# Tuning a minibinder against the delta subunit of ATP synthase

A protein surface that mixes acidic, polar and oily side chains poses a chemical problem: a binder has to cover the hydrophobic patches without stranding the charges and amides beside them. The target here, ATP synthase subunit delta from Psychromonas ingrahamii, offered such a surface, formed mostly by helices.

Target sequence: MSELTTVARPYARAAFEFAVDSNKIEAWSEMLFFTAEVVNNPTMVKILTSDKTAQELAELFLNVCEDQLDENGQNFIKIMAENGRLRFLPRVAQLFAALEDEHKKQVDVNVVSAYGLSKKQLDELSKSLEKRLARKVNLHCSIDKTLIAGMVVTVGDLVIDSSAKGQLGRLSNTLQS

Starting binder, 63 residues: SKEKKFKKLRFAIMELIELLIHYQLMKKSGGKGDPKEFKKIEKEIKEPMKEMKEILKEMKKED

Computed backbone of the complex, before any changes:
């Protein structure tokens, strides 16, 4: 693994996790793309390798990018700039794009459970659903005690109801016939 | 086409970056430059900035 990738990967993962949590993946993708292009600009390359101090370079770079960054993007770039890691931004952008591509291959799954699920149970459920759906899954879990036991798993229009409430409902319908 | 729009986007971004770098370097020279030159560069930044934003909006609509 290259030094560029080793240093860049934690930044890319941190930015991506924040982008997912704030539902701003596209905004972060655009911000990182722009900053990477600034780093790759021939004039900027000359400036970044000049006799300017790390602080002078950080200030100049942030001012160039300011209108394209929201507050969180500015803070992220400021941290990288102050640590002298602006040169890793093209690799950070590449790794972020790869994480974004993998995320798009994921299917959002809603899991409503009668009781809280342990981390082991969530892992087993994820693996089972991934095998069944042939896609990576992103679980969104909540609790609904009216289910009595078990869970209801929803993927778009598909509903997998393994709750005791659902089973009692099916039994009730059968007894009426 | 998306390829044609992406090419235009890259050119707009490249032009914008060069202008922004030039503007910031002039500003760090103590801001003693000709006020007309500062206004000229600020004006020149507007066009590629607007073009970049418009192309990005069009690409988002296609998704």
């Amino acid at each position: 693994m290259s030094e560029l990738t080793t240093v860049a990967r934690p930044y890319a993962r941190a930015a991506f996790e924040f982008a997912v949590d704030s539902n701003k993946i596209e905004a972060w993708s655009e911000m990182l793309f722009f900053t990477a292009e600034v780093v790759n600009n021939p004039t900027m390359v000359k400036i970044l390798t000049s006799d300017k101090t790390a602080q002078e370079l950080a200030e100049l770079f942030l001012n160039v990018c300011e209108d394209q960054l929201d507050e969180n993007g500015q803070n992220f770039i400021k941290i990288m700039a102050e640590n002298g890691r602006l040169r890793f931004l093209p690799r950070v952008a590449q790794l972020f794009a790869a994480l974004e591509d993998e995320h798009k291959k994921q299917v959002d799954v809603n899991v409503v459970s009668a009781y809280g699920l342990s981390k082991k149970q969530l892992d087993e459920l994820s693996k089972s659903l991934e095998k069944r759906l042939a896609r990576k899954v992103n679980l969104h879990c909540s609790i609904d005690k009216t289910l009595i036991a078990g869970m209801v798993v929803t993927v778009g229009d598909l509903v997998i109801d393994s709750s005791a409430k659902g089973q009692l409902g099916r039994l009730s319908n059968t007894l009426q016939s | 086409s998306k390829e044609k729009k992406f090419k235009k986007l890259r050119f707009a971004i490249m032009e914008l970056i060069e202008l922004l770098i030039h503007y910031q370097l002039m500003k760090k020279s103590g801001g003693k430059g000709d006020p007309k030159e500062f206004k000229k560069i600020e004006k020149e930044i507007k066009e590629p900035m607007k073009e970049m934003k418009e192309i990005l909006k069009e690409m988002k609509k296609e998704d």

The binder's first helix supplied most of the starting contacts, and its second reached the acidic edge of the site. All structures and binding changes below were computed, and none was measured experimentally. Each variant was made from, and compared with, the best design up to that point, called the baseline. Residues belong to the binder unless labelled as the target's.

## L20F + Q24R + L25V + K28L

Predicted affinity fell sharply. On the first helix, Q24 had rested against target L60, N63 and V64, and L25 against target I47, while L20 and K28 only grazed the surface. The variant could not be placed reliably on the target, so its new contacts were unknown, and no single mutation could be blamed.

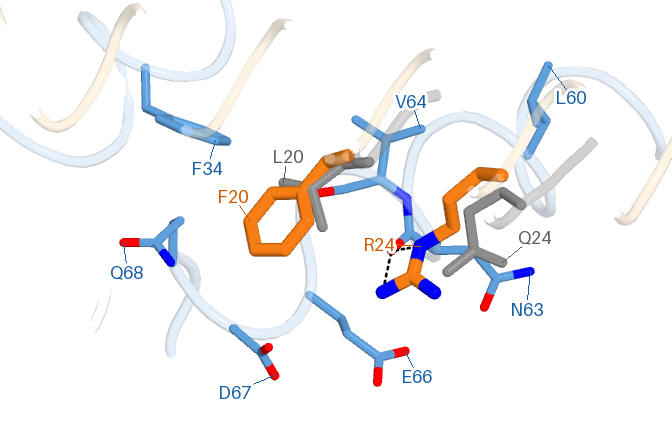
Q24R and L20F near target F34, L60, N63 and V64, with old side chains in gray, new ones in orange and target residues in blue. In every panel, a dashed line is a polar contact in that particular model; the text counts only contacts that most of the models share.

## R10A + I21T + K28Y + M49L

This variant ranked far worse. R10 had formed a salt bridge with target E37, and I21 had sat among target N41, T43, M44 and V64; K28 and M49 were marginal. Alanine cannot pair with a carboxylate, and threonine offers less hydrophobic surface than isoleucine. Either might have mattered, but no dependable binding mode emerged.

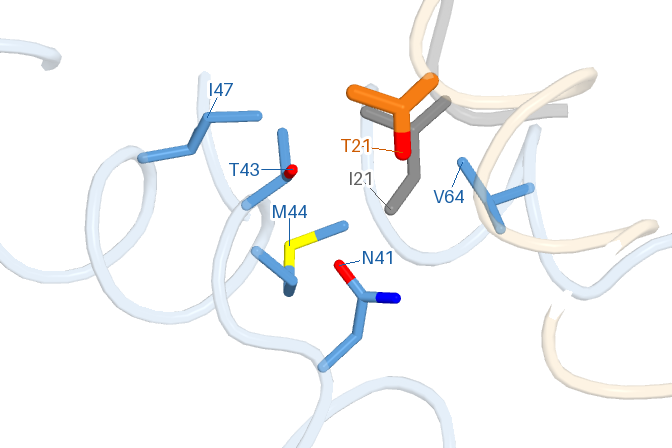
I21T, overlaid on the earlier design's pose, beside target N41, T43, M44 and V64.

## E18Q + I21V + Q24V + E44M

The prediction put this combination far behind. E18 had hydrogen-bonded to target N41 and T43, and I21 and Q24 had shared target V64, whereas E44 on the second helix had no lasting contact. Removing a charge and shortening two interface side chains may have loosened the fit, although the complex was too uncertain to tell.

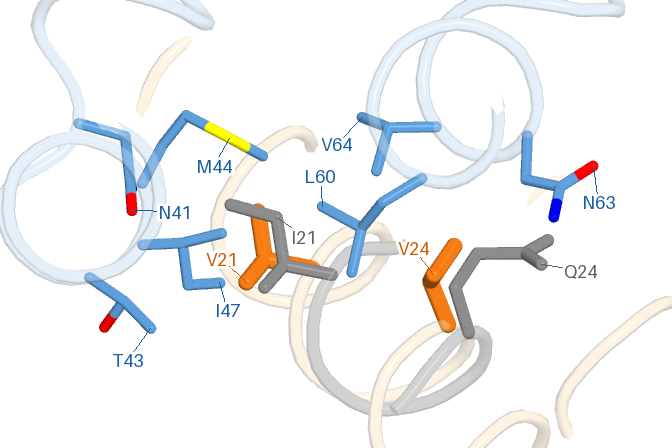
I21V and Q24V near target M44, L60, N63 and V64.

## K60G

The glycine variant ranked worse. K60, near the end of the second helix, had lain against target E26 and formed a salt bridge with target E30. Glycine can do neither and also tends to destabilize helices. The variant's placement was uncertain, but a positive charge plausibly suited this acidic edge.

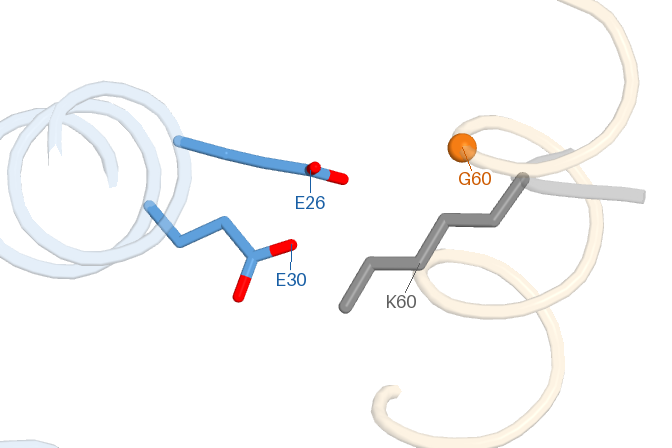
K60G beside target E26 and E30.

## I17F

Predicted affinity dropped steeply. I17 sat in the middle of the first helix's binding face, surrounded by target F34, E37, V38 and N41. No trustworthy pose was found with phenylalanine, whose rigid ring may have needed more room than these neighbors allowed.

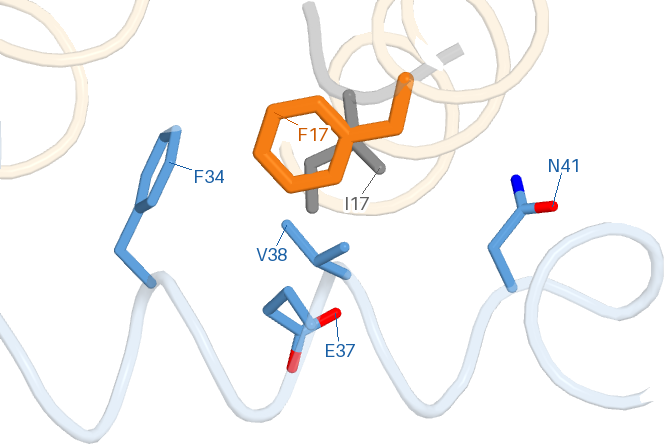
I17F among target F34, E37, V38 and N41.

## A12V

This variant came out ahead in the prediction and became the baseline. Neither alanine nor valine at this first-helix position held a steady contact with the target. Elsewhere, however, F6 gained contact with target F33, and L25 with target L60. The benefit was presumably indirect, perhaps a shift in how the binder's helices fitted together.

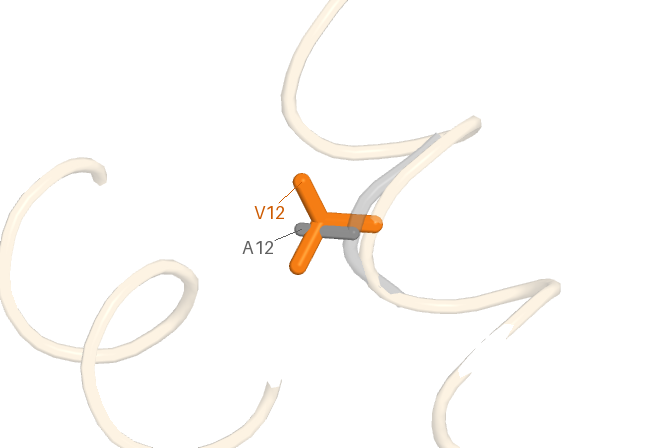
A12V, with no target residue close enough to be drawn.

## I17A

Predicted affinity rose, and I17A joined A12V in the baseline. Alanine kept the contacts with target V38 and N41 but gave up those with target F34 and E37. Nearby, R10 settled against target E37, and M14 gained both side-chain contact and a backbone hydrogen bond with target N41. Farther away, Q24, K28 and M49 lost close packing with target L60, E59 and D67, respectively.

A smaller side chain may have let this stretch of helix approach the target more closely, which would also fit the result with phenylalanine. A residue that touches many neighbors can still be too large for its place.

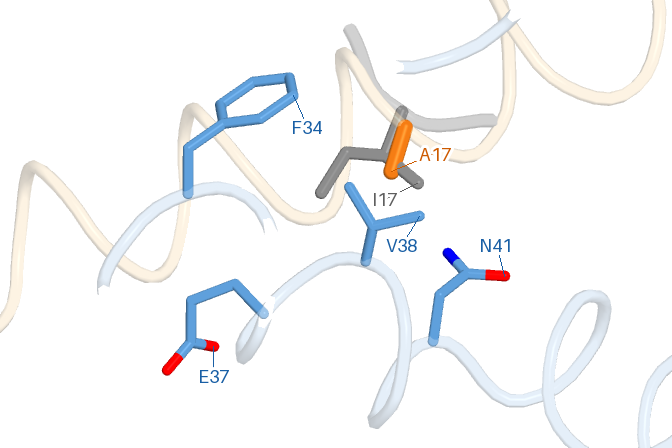
I17A among target F34, E37, V38 and N41.

## M14V

Valine ranked worse than methionine. It only brushed target E37, and the interactions between M14 and target N41 disappeared. A17 also lost touch with target N41, and E18 lost its hydrogen bonds to target N41 and T43. A short side chain that branches next to the backbone apparently could not support this polar cluster.

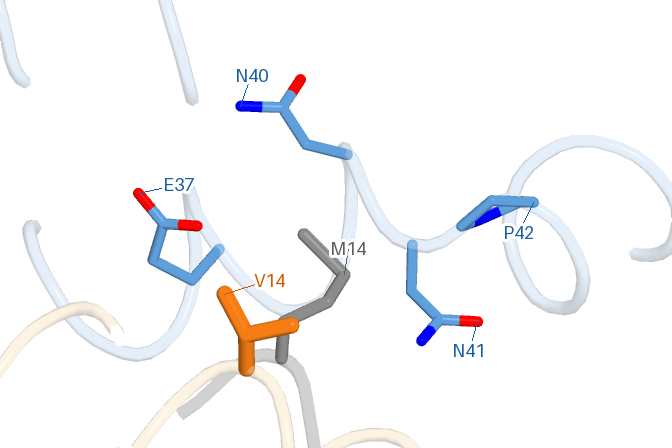
M14V near target E37, N40, N41 and P42.

## I13A

Predicted affinity was essentially unchanged, so the baseline kept isoleucine. I13 had touched target F33, F34 and E37, while alanine reached only target F33. L16, A17 and L20 all picked up target F34, but R10 lost its packing with target E37 and M14 its hold on target N41. These gains and losses may have cancelled.

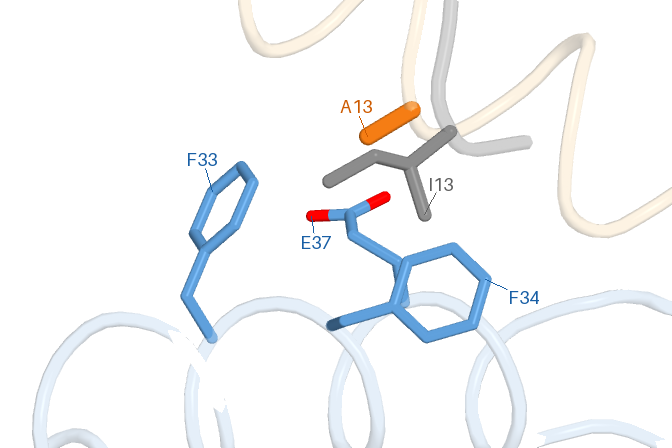
I13A beside target F33, F34 and E37.

## Q24V

This variant ranked about level with the baseline and was not retained. Valine touched target N63 and V64 just as glutamine had, although neighboring L25 lost contact with target I47. The glutamine amide thus seemed dispensable, with a small hydrophobic group serving about as well.

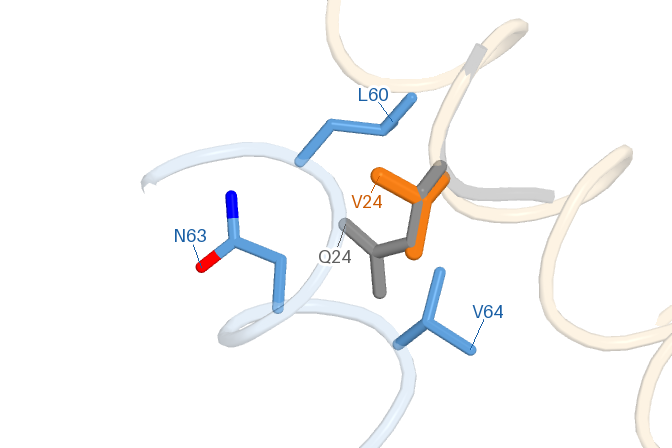
Q24V beside target L60, N63 and V64.

## F6M + L20W + L25M + K60E

Together these mutations came out far behind in the prediction. F6 had touched target F33, L20 target V64, and L25 target I47 and L60. K60E put a negative charge where lysine had met target E26 and E30, inviting repulsion, and tryptophan added considerable bulk at position 20. Without a reliable pose or separate tests, both remained only suspects.

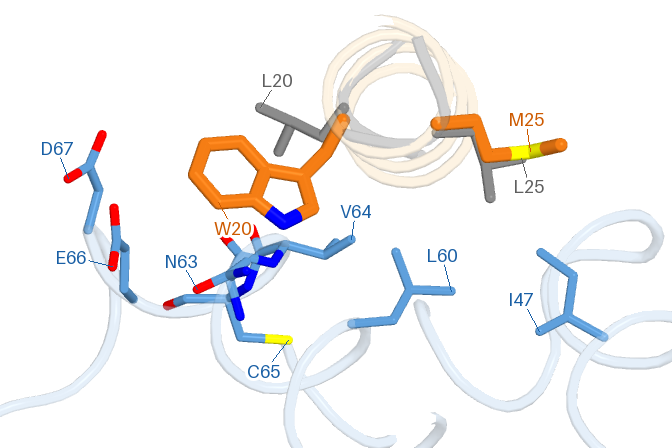
L20W and L25M, overlaid on the earlier design's pose, near target I47, L60 and V64.

## E18Y

Tyrosine ranked far worse. The glutamate's compact carboxylate had been well suited to accepting hydrogen bonds from target N41 and T43. Tyrosine can also hydrogen-bond, but its hydroxyl sits at the far end of a bulky ring and probably could not reproduce that geometry. The binding mode was left unresolved.

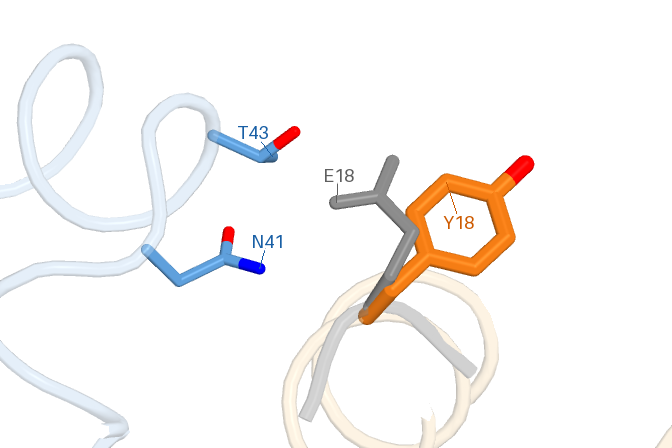
E18Y, overlaid on the earlier design's pose, beside target N41 and T43.

## A17P

Predicted affinity fell a long way, and no convincing complex was obtained. A17 had nestled against target V38 and N41. Proline is fairly small, but it lacks the backbone NH that a helix needs for hydrogen bonding, so it likely distorted the middle of the main binding helix.

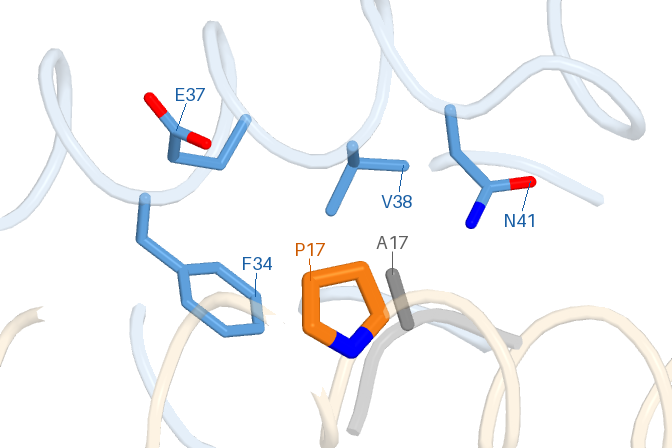
A17P among target F34, E37, V38 and N41.

## Q24V + L25W + K28R + M49A

This set ranked far worse. In the baseline, Q24 met target N63 and V64, L25 touched target I47 and L60, K28 formed a salt bridge with target E59, and M49 skimmed target Q68. Since Q24V alone had been neutral, the other mutations or their combination were probably responsible. Crowding by tryptophan was one possibility, which the uncertain pose could not confirm.

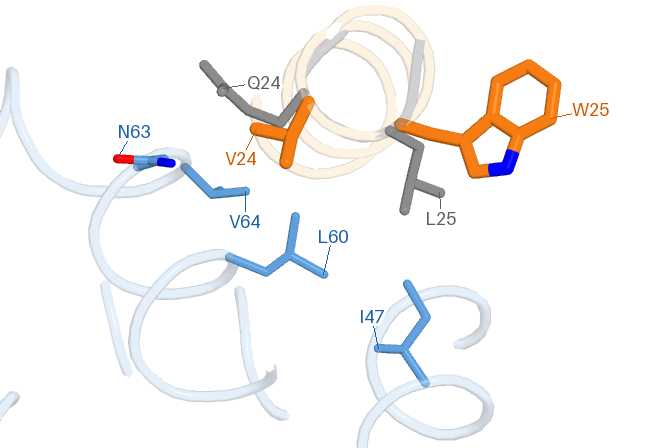
Q24V and L25W, overlaid on the earlier design's pose, near target I47, L60, N63 and V64.

## F6G

The ranking hardly moved, and the baseline stood. F6, near the start of the first helix, had leaned on target F33, which glycine scarcely reached. The aromatic contact apparently contributed little, which also cast doubt on it as the source of the earlier gain from A12V.

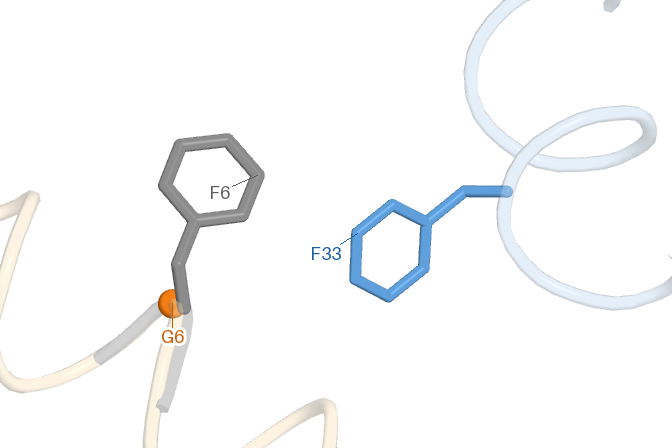
F6G beside target F33.

## M14H

Histidine came out about even in the prediction and was not carried forward. It preserved the backbone hydrogen bond to target N41, added a side-chain hydrogen bond to the same residue, and touched target P42. Unlike valine, both histidine and methionine are unbranched next to the backbone and reach farther, which may explain why either served. The added hydrogen bond brought no net advantage.

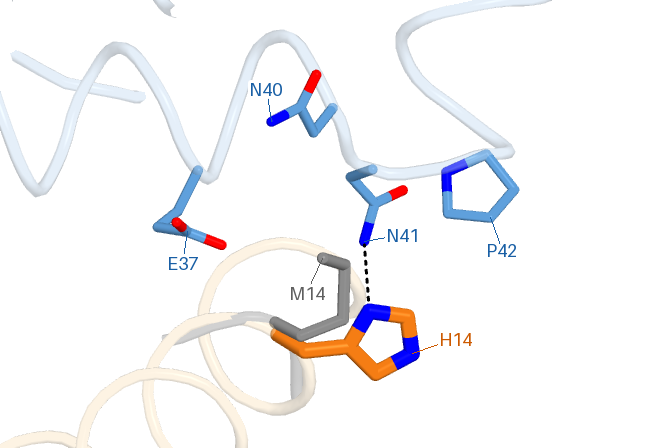
M14H near target E37, N40, N41 and P42.

## A17V

Predicted affinity declined. Valine kept alanine's contacts with target V38 and N41 and added target F34, while M49 and K53 on the second helix engaged target D67. However, M14 lost both its backbone hydrogen bond and its side-chain contact with target N41, reversing gains made with I17A. Even modest extra bulk seemed to hold this part of the helix away from the target.

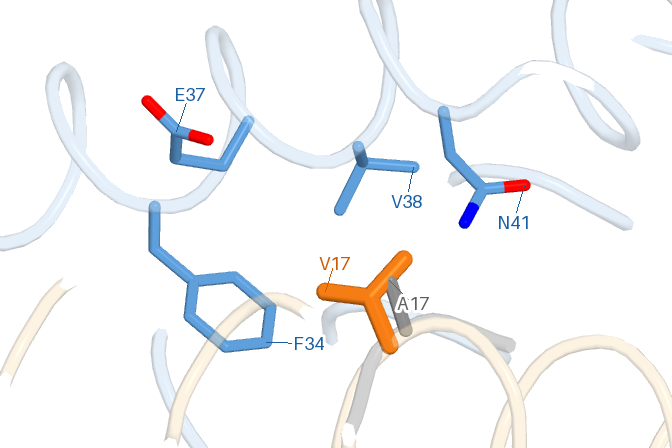
A17V among target F34, E37, V38 and N41.

## I13L

Leucine came out far behind in the prediction. It touched target F33, F34 and E37 just as isoleucine had, and the only loss was the packing of M14 against target N41. That does not explain so large a drop, since I13A had lost the same contact without penalty. Leucine's different branching may have fitted awkwardly in a spot that alanine could simply leave partly empty.

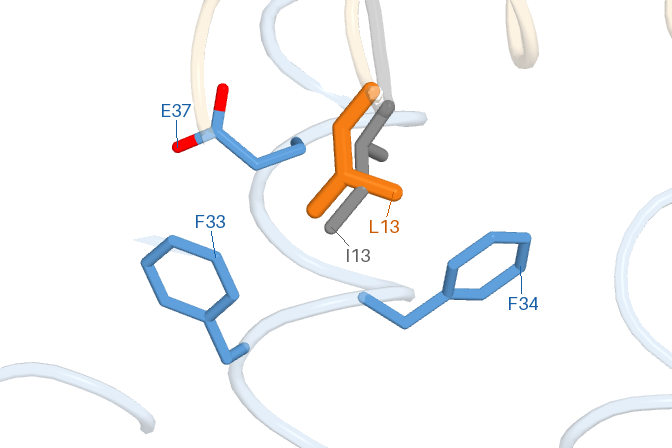
I13L beside target F33, F34 and E37.

## K28M + G31E + L56F + D63Q

This variant ranked better and became the baseline. K28M exchanged a salt bridge with target E59 for hydrophobic contact with target L60. On the second helix, L56F kept the contact with target E30 and extended it to the ring of target F33. D63Q removed a negative charge close to target E26 at the binder's tail, while G31E, in the connecting loop, had no steady contact before or after.

Elsewhere, M14 reached target P42, M49 touched target D67, and K53 formed a salt bridge with target D67. Better hydrophobic coverage and less charge repulsion were both plausible contributors, but none of the mutations was tested alone.

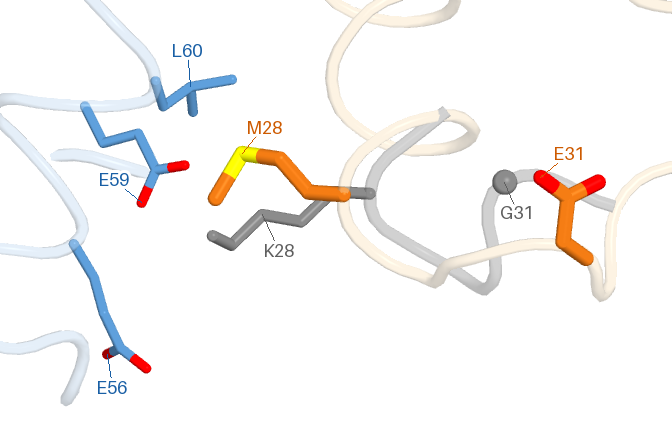
K28M and G31E, shown with target E56, E59 and L60.

## The resulting design

The best design overall carried A12V + I17A + K28M + G31E + L56F + D63Q. It ranked far better than the starting binder, and its interface was predicted with confidence.

Final sequence: SKEKKFKKLRFVIMELAELLIHYQLMKMSGEKGDPKEFKKIEKEIKEPMKEMKEIFKEMKKEQ

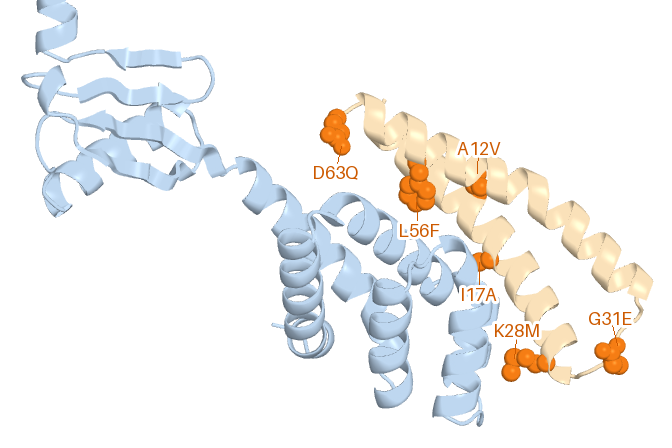
The whole final complex, with the target in pale blue, the binder in pale orange and side chains that differ from the start as orange spheres.

## What this target wants from a binder

The predictions favored a close approach of the first helix to target V38 and N41. Position 17 did best with alanine, ahead of valine, isoleucine, phenylalanine and proline. Around it, they favored methionine or histidine at 14 for target N41, and glutamate over tyrosine at 18 for target T43. Position 13, facing target F33 and F34, accepted isoleucine or alanine. Valine at 12 helped without steadily touching the target.

Farther along, L20, I21, L25 and M28 covered the hydrophobic patch of target M44, I47, L60 and V64, while M52 and F56 met target F34 and F33, respectively. None of these was tested singly, so the case for hydrophobic side chains there rested on the modelled contacts and on combined mutations. Positions 6 and 24 were more forgiving.

The target's acidic residues were paired with positive charges: R10 with target E37, K53 with target D67 and K60 with target E30. Only K60 was probed alone, and the predictions favored keeping it. They argued against bulk or proline at 17, valine at 14, leucine at 13 and tyrosine at 18, and more tentatively against large aromatics at 20 or 25 and negative charges facing target E26 and E30.